# Tuning a nanobody against a YlzJ-like protein

The target, a YlzJ-like protein from Paenibacillaceae (possibly a single domain of it): MSNMHELKMAVTLEHHVVLTLEDGNSIVGLPKWGHRPEKVQIRTVEGAVWVMLEEIKHVTRIIPMQF

The starting binder, a 113-residue nanobody: DVQLQASGGGSVQAGGSLRLSCVASQNIENFFGMGWYRQVPGSQRERVALIADGRIYYAGSVEGRFTISRDNAKNSIYLQMNNLKPEDSAVYYCRATEWGDYWGQGTQVTVSS

This is the structural model for those sequences.
């Protein structure tokens, strides 16, 4: 799955993401696995939040610029 | 539960080589990513080498000198470190990730001039 693959890449490469949710809201932060496959923790500037994978419409990885 | 055990550290003079090993308690084919990190006291951990999604990533400071590899039959990954420099001195940690983020206890590498 494209969203799942992008999440796995972001967790593994320690990239921040922008999650677009099914309700139209967005969450920006660093994704971390919580040892459960149905949800992911997003560490935001305001704190950590848990997001169910089924609520995610799109995942955008924020990839640091190469020099 | 996943356990990772790193070994192979030691002391070596600059220009020398070391080979680190990390043995996993389960089939390493189950992990999306595995790799090596290092940490000097007082600094944040730094990614050194990583295998993920069929690709290999190196830190610029070690590219050309270090080689990460894996042996599925031994549930192990390795880091071959050649042409070592004093700035490579650190505790080296192995990492694996899939549905969780797992770390070994670390192995000390000390490079003297």

Residues are numbered sequentially along each chain, without an antibody numbering scheme. All structures and binding effects here are computed, and none has been tested at the bench.

The site centered on a target helix bearing H5, K8, M9, V11, T12 and L13. Binder F32 lay across it, while in CDR2, D53 hydrogen-bonded to target H5, L50 touched T12 and Y57 rested on L13. From CDR3, R95 hydrogen-bonded to the backbone of target V11 and T12, E98 formed a salt bridge with K8, and W99 reached toward the region around W33.

Each candidate was built on the best design so far, its parent, and compared with it.

## F31L and W99D

The first candidate combined F31L in CDR1 with W99D in CDR3, and predicted binding was much stronger. Neither residue at position 31 had a steady target contact. W99 had packed against target M4, W33 and P37 and made a backbone hydrogen bond with H35, whereas D99 only grazed W33 and G34.

Elsewhere, binder Y37 and T97 gained hydrogen bonds to target E14 and T12, respectively. Shedding the bulky ring may have let the nanobody settle differently, though neither substitution was tested alone. Both were carried forward.

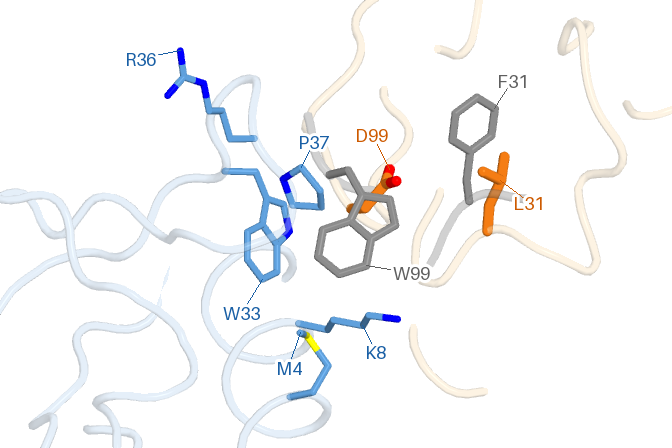
W99D and F31L near target M4, K8, W33, R36 and P37, with old side chains in gray, new ones in orange and target residues in blue. Each close-up shows one of several predicted models, with close polar atoms joined by dashes; the description keeps to bonds found in a majority of the models.

## F32W and L50Y

With F32W in CDR1 and L50Y in CDR2, the candidate underperformed badly in silico. F32 had covered target H5, K8, M9 and T12, and L50 had sat against T12. The variant could not be placed reliably on the target. Two larger side chains may have crowded the helix, and the parent was kept.

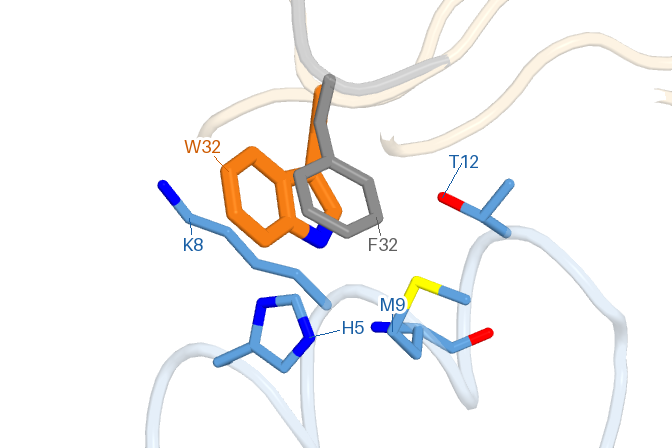
F32W beside target H5, K8, M9 and T12.

## R95N and G100D

Two CDR3 substitutions, R95N and G100D, left predicted binding far weaker. R95 had bonded to the backbone of target V11 and T12, while G100 only skimmed W33. Asparagine probably lacks the reach for arginine's bonds, but with no trustworthy model of the complex, the loss could not be assigned to either change.

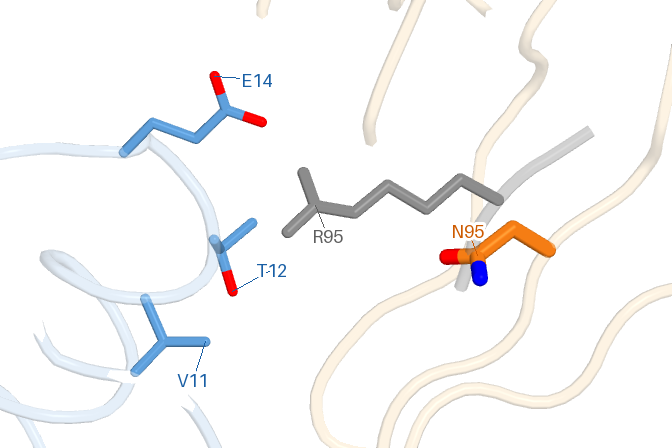
R95N with target V11, T12 and E14.

## G100D

On its own, G100D also fell far short of the parent in silico. The aspartate packed against target W33 and H35 and hydrogen-bonded to H35. However, binder Y37 lost its hold on target E14, and T97 lost its hydrogen bond to T12.

The new contacts seem to have come at the expense of more useful ones. This substitution could also account for much of the previous candidate's loss.

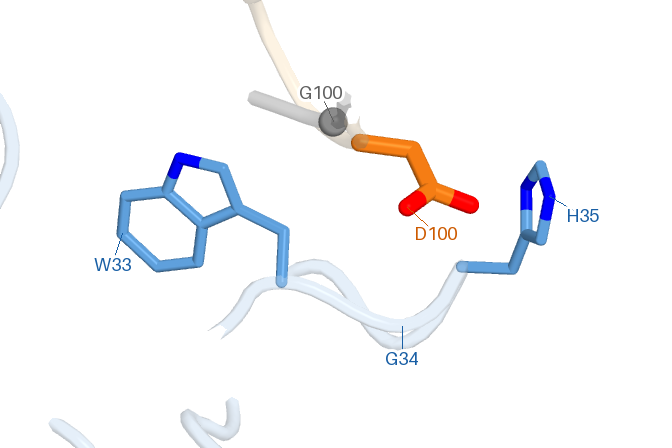
G100D next to target W33, G34 and H35.

## R95S and D99W

Pairing R95S with D99W, a return to the original tryptophan, sharply weakened predicted binding. S95 made no lasting contact where arginine had gripped the target backbone, and W99 merely brushed W33 and G34 without regaining its early packing.

Binder R47 picked up target E14 and F67, but Y37 lost E14 and F32 lost T12. Serine's short reach is a plausible cause, although the tryptophan may have contributed.

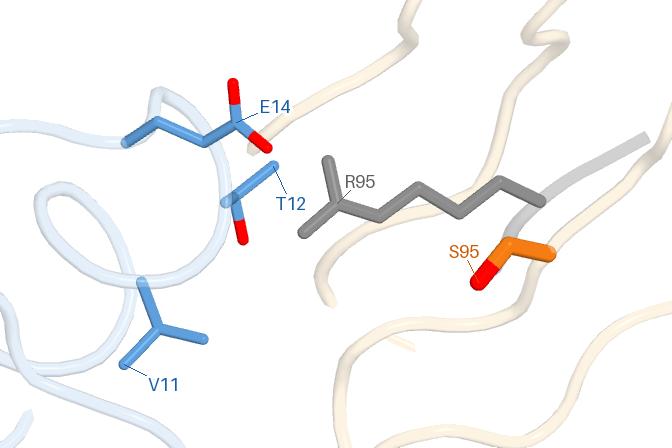
R95S with target V11, T12 and E14.

## Y57E

The single CDR2 substitution Y57E underperformed the parent in silico. Tyrosine had packed against target L13, which glutamate hardly reached. A leucine offers a carboxylate no polar partner, so the loss of a broad, largely nonpolar ring is the likely explanation.

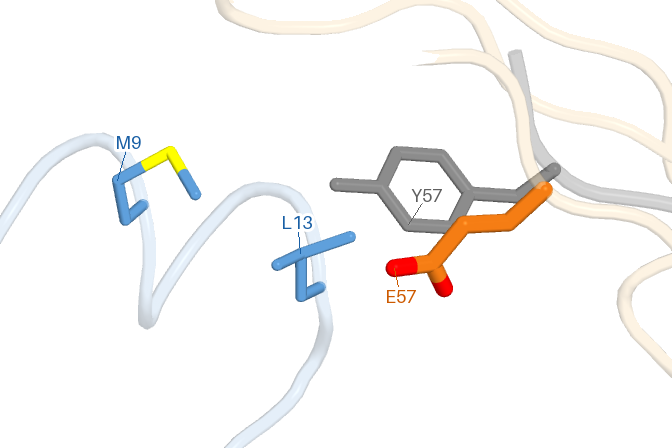
Y57E near target M9 and L13.

## E29S

E29S, in CDR1, gave stronger predicted binding. Neither side chain held a steady contact with the target, so local contacts do not explain the gain.

The interface did shift. Binder R47 formed a salt bridge with target E14, and both R47 and L50 packed against F67. Meanwhile, F32 and L50 let go of target T12, and D53 of M9. The effect was presumably indirect, and this candidate became the parent.

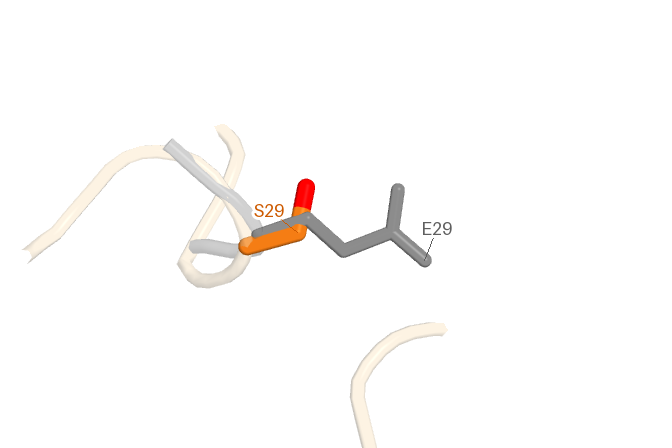
E29S, with no target residue close enough to be drawn.

## F32Y and D99E

Predicted binding dropped steeply when F32Y was combined with D99E. F32 had been lying on target H5, K8 and M9, with D99 at the fringe near W33 and G34. Each change was chemically modest, adding a hydroxyl or a methylene, yet no dependable binding orientation emerged. A hydroxyl might be hard to accommodate against the helix, but the two effects were not separated.

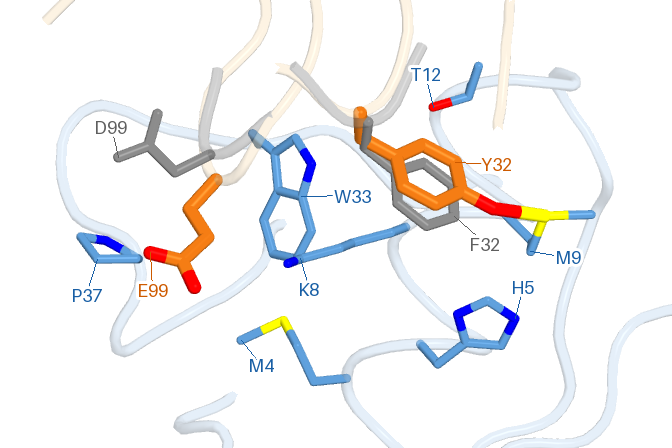
F32Y and D99E with target M4, H5, K8, M9, T12, W33 and P37.

## G33S and T97N

The candidate carrying G33S in CDR1 and T97N in CDR3 did far worse than its parent in silico. Both binder positions had faced target T12, G33 touching it lightly and T97 hydrogen-bonding to it. The variant's placement was too uncertain to read new contacts, though there may simply be little spare room around T12.

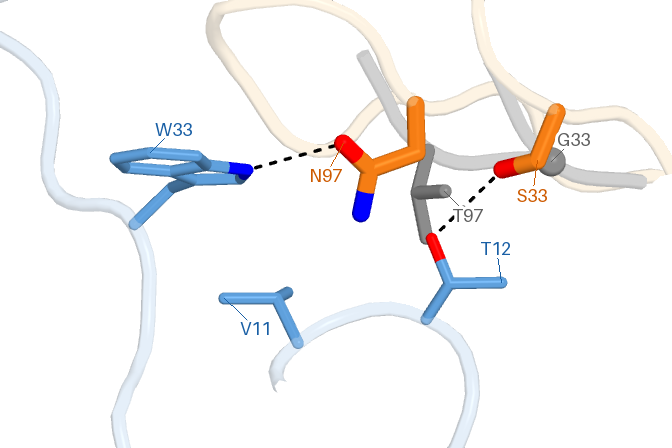
T97N and G33S near target V11, T12 and W33.

## Y58L and G100Y

Y58L in CDR2, together with G100Y in CDR3, weakened predicted binding. Position 58 remained in only glancing contact with target F67. Y100 packed against target G34 and H35, binder D101 gained a salt bridge to target K32, and binder F32 regained T12.

These added contacts do not explain the decline. Glycine may allow a CDR3 shape that both aspartate and tyrosine disturb, although Y58L could also have been responsible here.

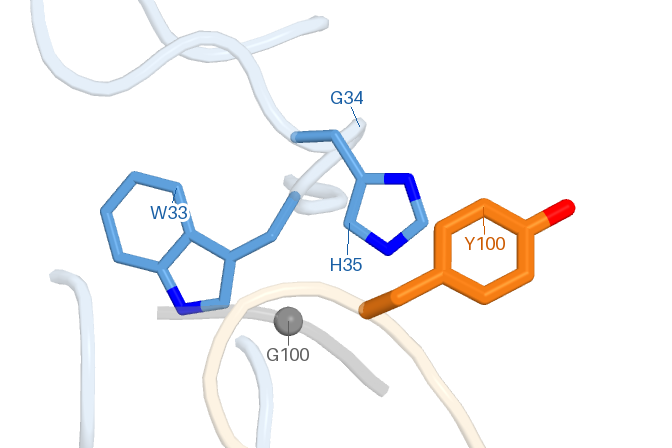
G100Y beside target W33, G34 and H35.

## A52W and D101Y

Introducing A52W in CDR2 and D101Y in CDR3 made predicted binding much weaker. A52 had nestled against target T12 and L13, while D101 scarcely met target K32. No convincing complex was obtained. Tryptophan may be too large for the space alanine occupied, but it was not tested separately.

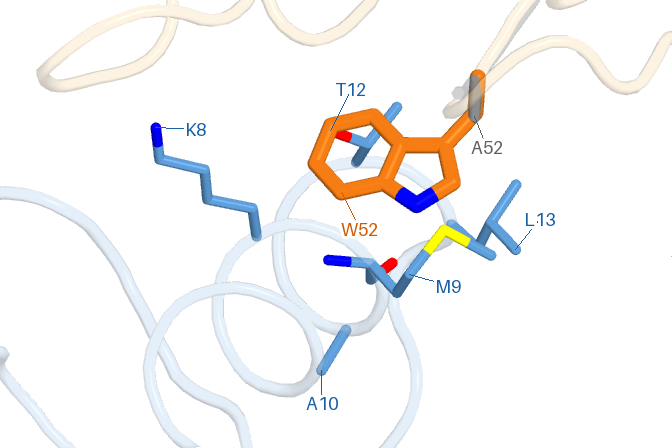
A52W, with the variant laid onto the parent's pose, among target K8, M9, A10, T12 and L13.

## R95I and D99L

The hydrophobic CDR3 pair R95I and D99L underperformed by a wide margin in silico. Isoleucine's side chain cannot donate hydrogen bonds, and I95 kept none of arginine's contacts with target V11 and T12. L99 did pack against target W33, but binder A52 lost L13. As before, replacing R95 accompanied a large loss, though always alongside a second change.

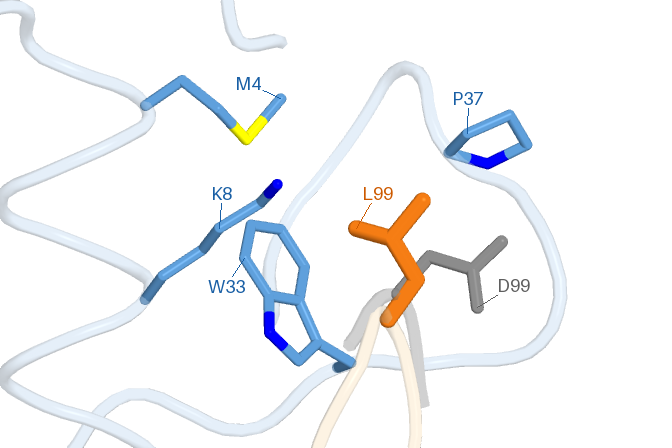
D99L near target M4, K8, W33 and P37.

## A52V and D53E

With the neighboring CDR2 substitutions A52V and D53E, the candidate outperformed its parent in silico. V52 still packed against target T12 and L13, and E53 preserved both the packing and the hydrogen bond at H5. Binder F32 and T97 also gained packing on T12.

Slightly larger side chains of the same character may have fitted the helix more snugly. Which one mattered more is unknown, and both passed into the new parent.

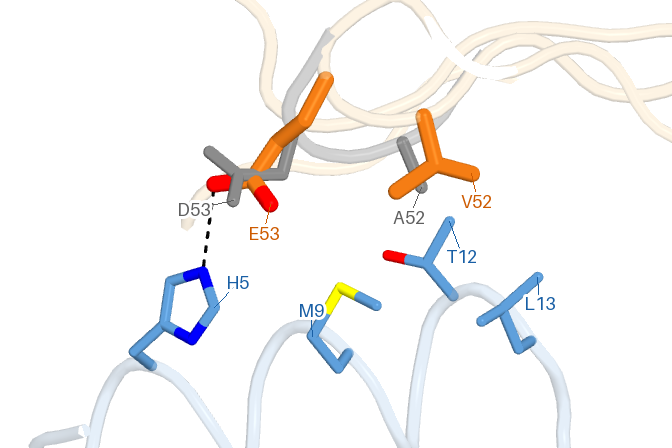
A52V and D53E along target H5, M9, T12 and L13.

## Y57W and A59M

Two further CDR2 substitutions, Y57W and A59M, greatly weakened predicted binding. Y57 had spanned target L13 and F67, and A59 had just reached F67. Neither replacement kept a steady contact. Binder L50 gained target T12, but R47 lost F67 and its salt bridge with E14. Extra bulk may have dislodged this edge of the interface.

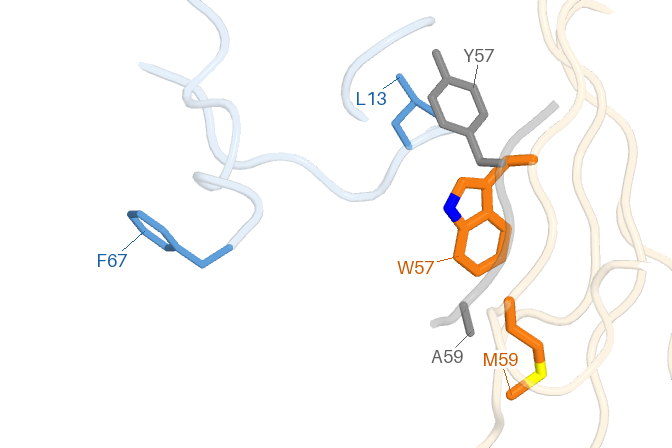
Y57W and A59M near target L13 and F67.

## L50F and Y57V

Combining L50F with Y57V in CDR2 produced much weaker predicted binding. F50 packed against target T12 where leucine had contacted F67, and V57 held neither L13 nor F67. Binder R47 again lost target E14 and F67. Since glutamate, tryptophan and valine all gave up the packing at position 57, tyrosine's particular shape seems to matter.

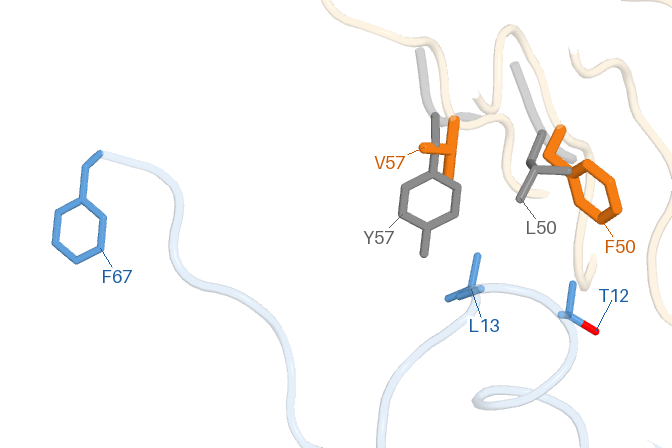
L50F and Y57V with target T12, L13 and F67.

## L50S

L50S alone substantially underperformed in silico. Leucine had packed against target F67, while the small, polar serine made no persistent contact. Binder Y37 traded its hydrogen bond to target E14 for one to the T12 backbone, and R47 lost its bond to the L13 backbone and its packing on E14.

Taken with the tyrosine and phenylalanine candidates, this suggests that a medium-sized aliphatic side chain both fits here and supports its neighbors.

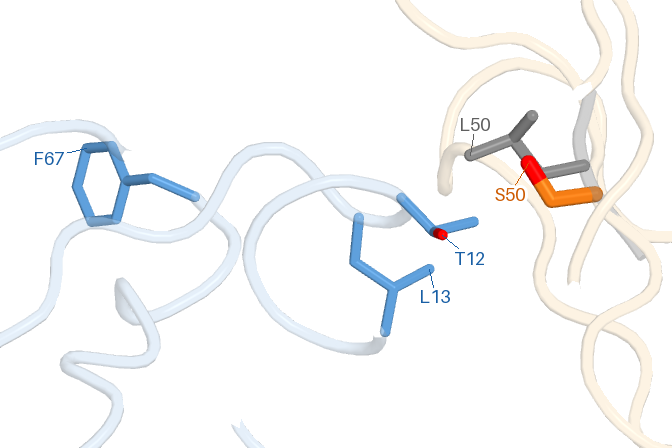
L50S near target T12, L13 and F67.

## What this target wants from a binder

The best design carried E29S, F31L, A52V, D53E and W99D. It far outperformed the starting nanobody in silico, and its interface was modeled with confidence.

Its sequence: DVQLQASGGGSVQAGGSLRLSCVASQNISNLFGMGWYRQVPGSQRERVALIVEGRIYYAGSVEGRFTISRDNAKNSIYLQMNNLKPEDSAVYYCRATEDGDYWGQGTQVTVSS

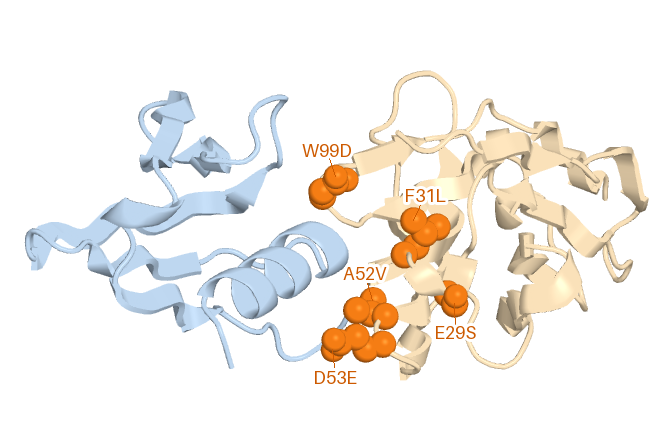
The final complex, with the target in pale blue, the binder in pale orange and side chains that differ from the start as orange spheres.

The predictions favor a close fit along the target helix. On the binder, that means phenylalanine at 32 across target H5, K8, M9 and T12, and a small hydrophobic residue at 52 against T12 and L13. Polar contacts come from an acid at 53 for target H5, another at 98 for K8, threonine at 97 for T12, and a long arginine at 95 for the backbone of V11 and T12.

Beyond the helix, the models favor binder L50 on target F67 and Y57 across L13 and F67, with framework residues Y37 and R47 holding target E14 through a hydrogen bond and a salt bridge.

They argue against larger aromatics at binder positions 32, 50, 52 and 57, small or charged replacements for L50 and Y57, and giving up R95 or G100, although much of this evidence came from paired substitutions. Extra CDR3 contacts around target W33 and H35 never accompanied stronger predicted binding, so preserving the fit from H5 to E14 looks like the better priority.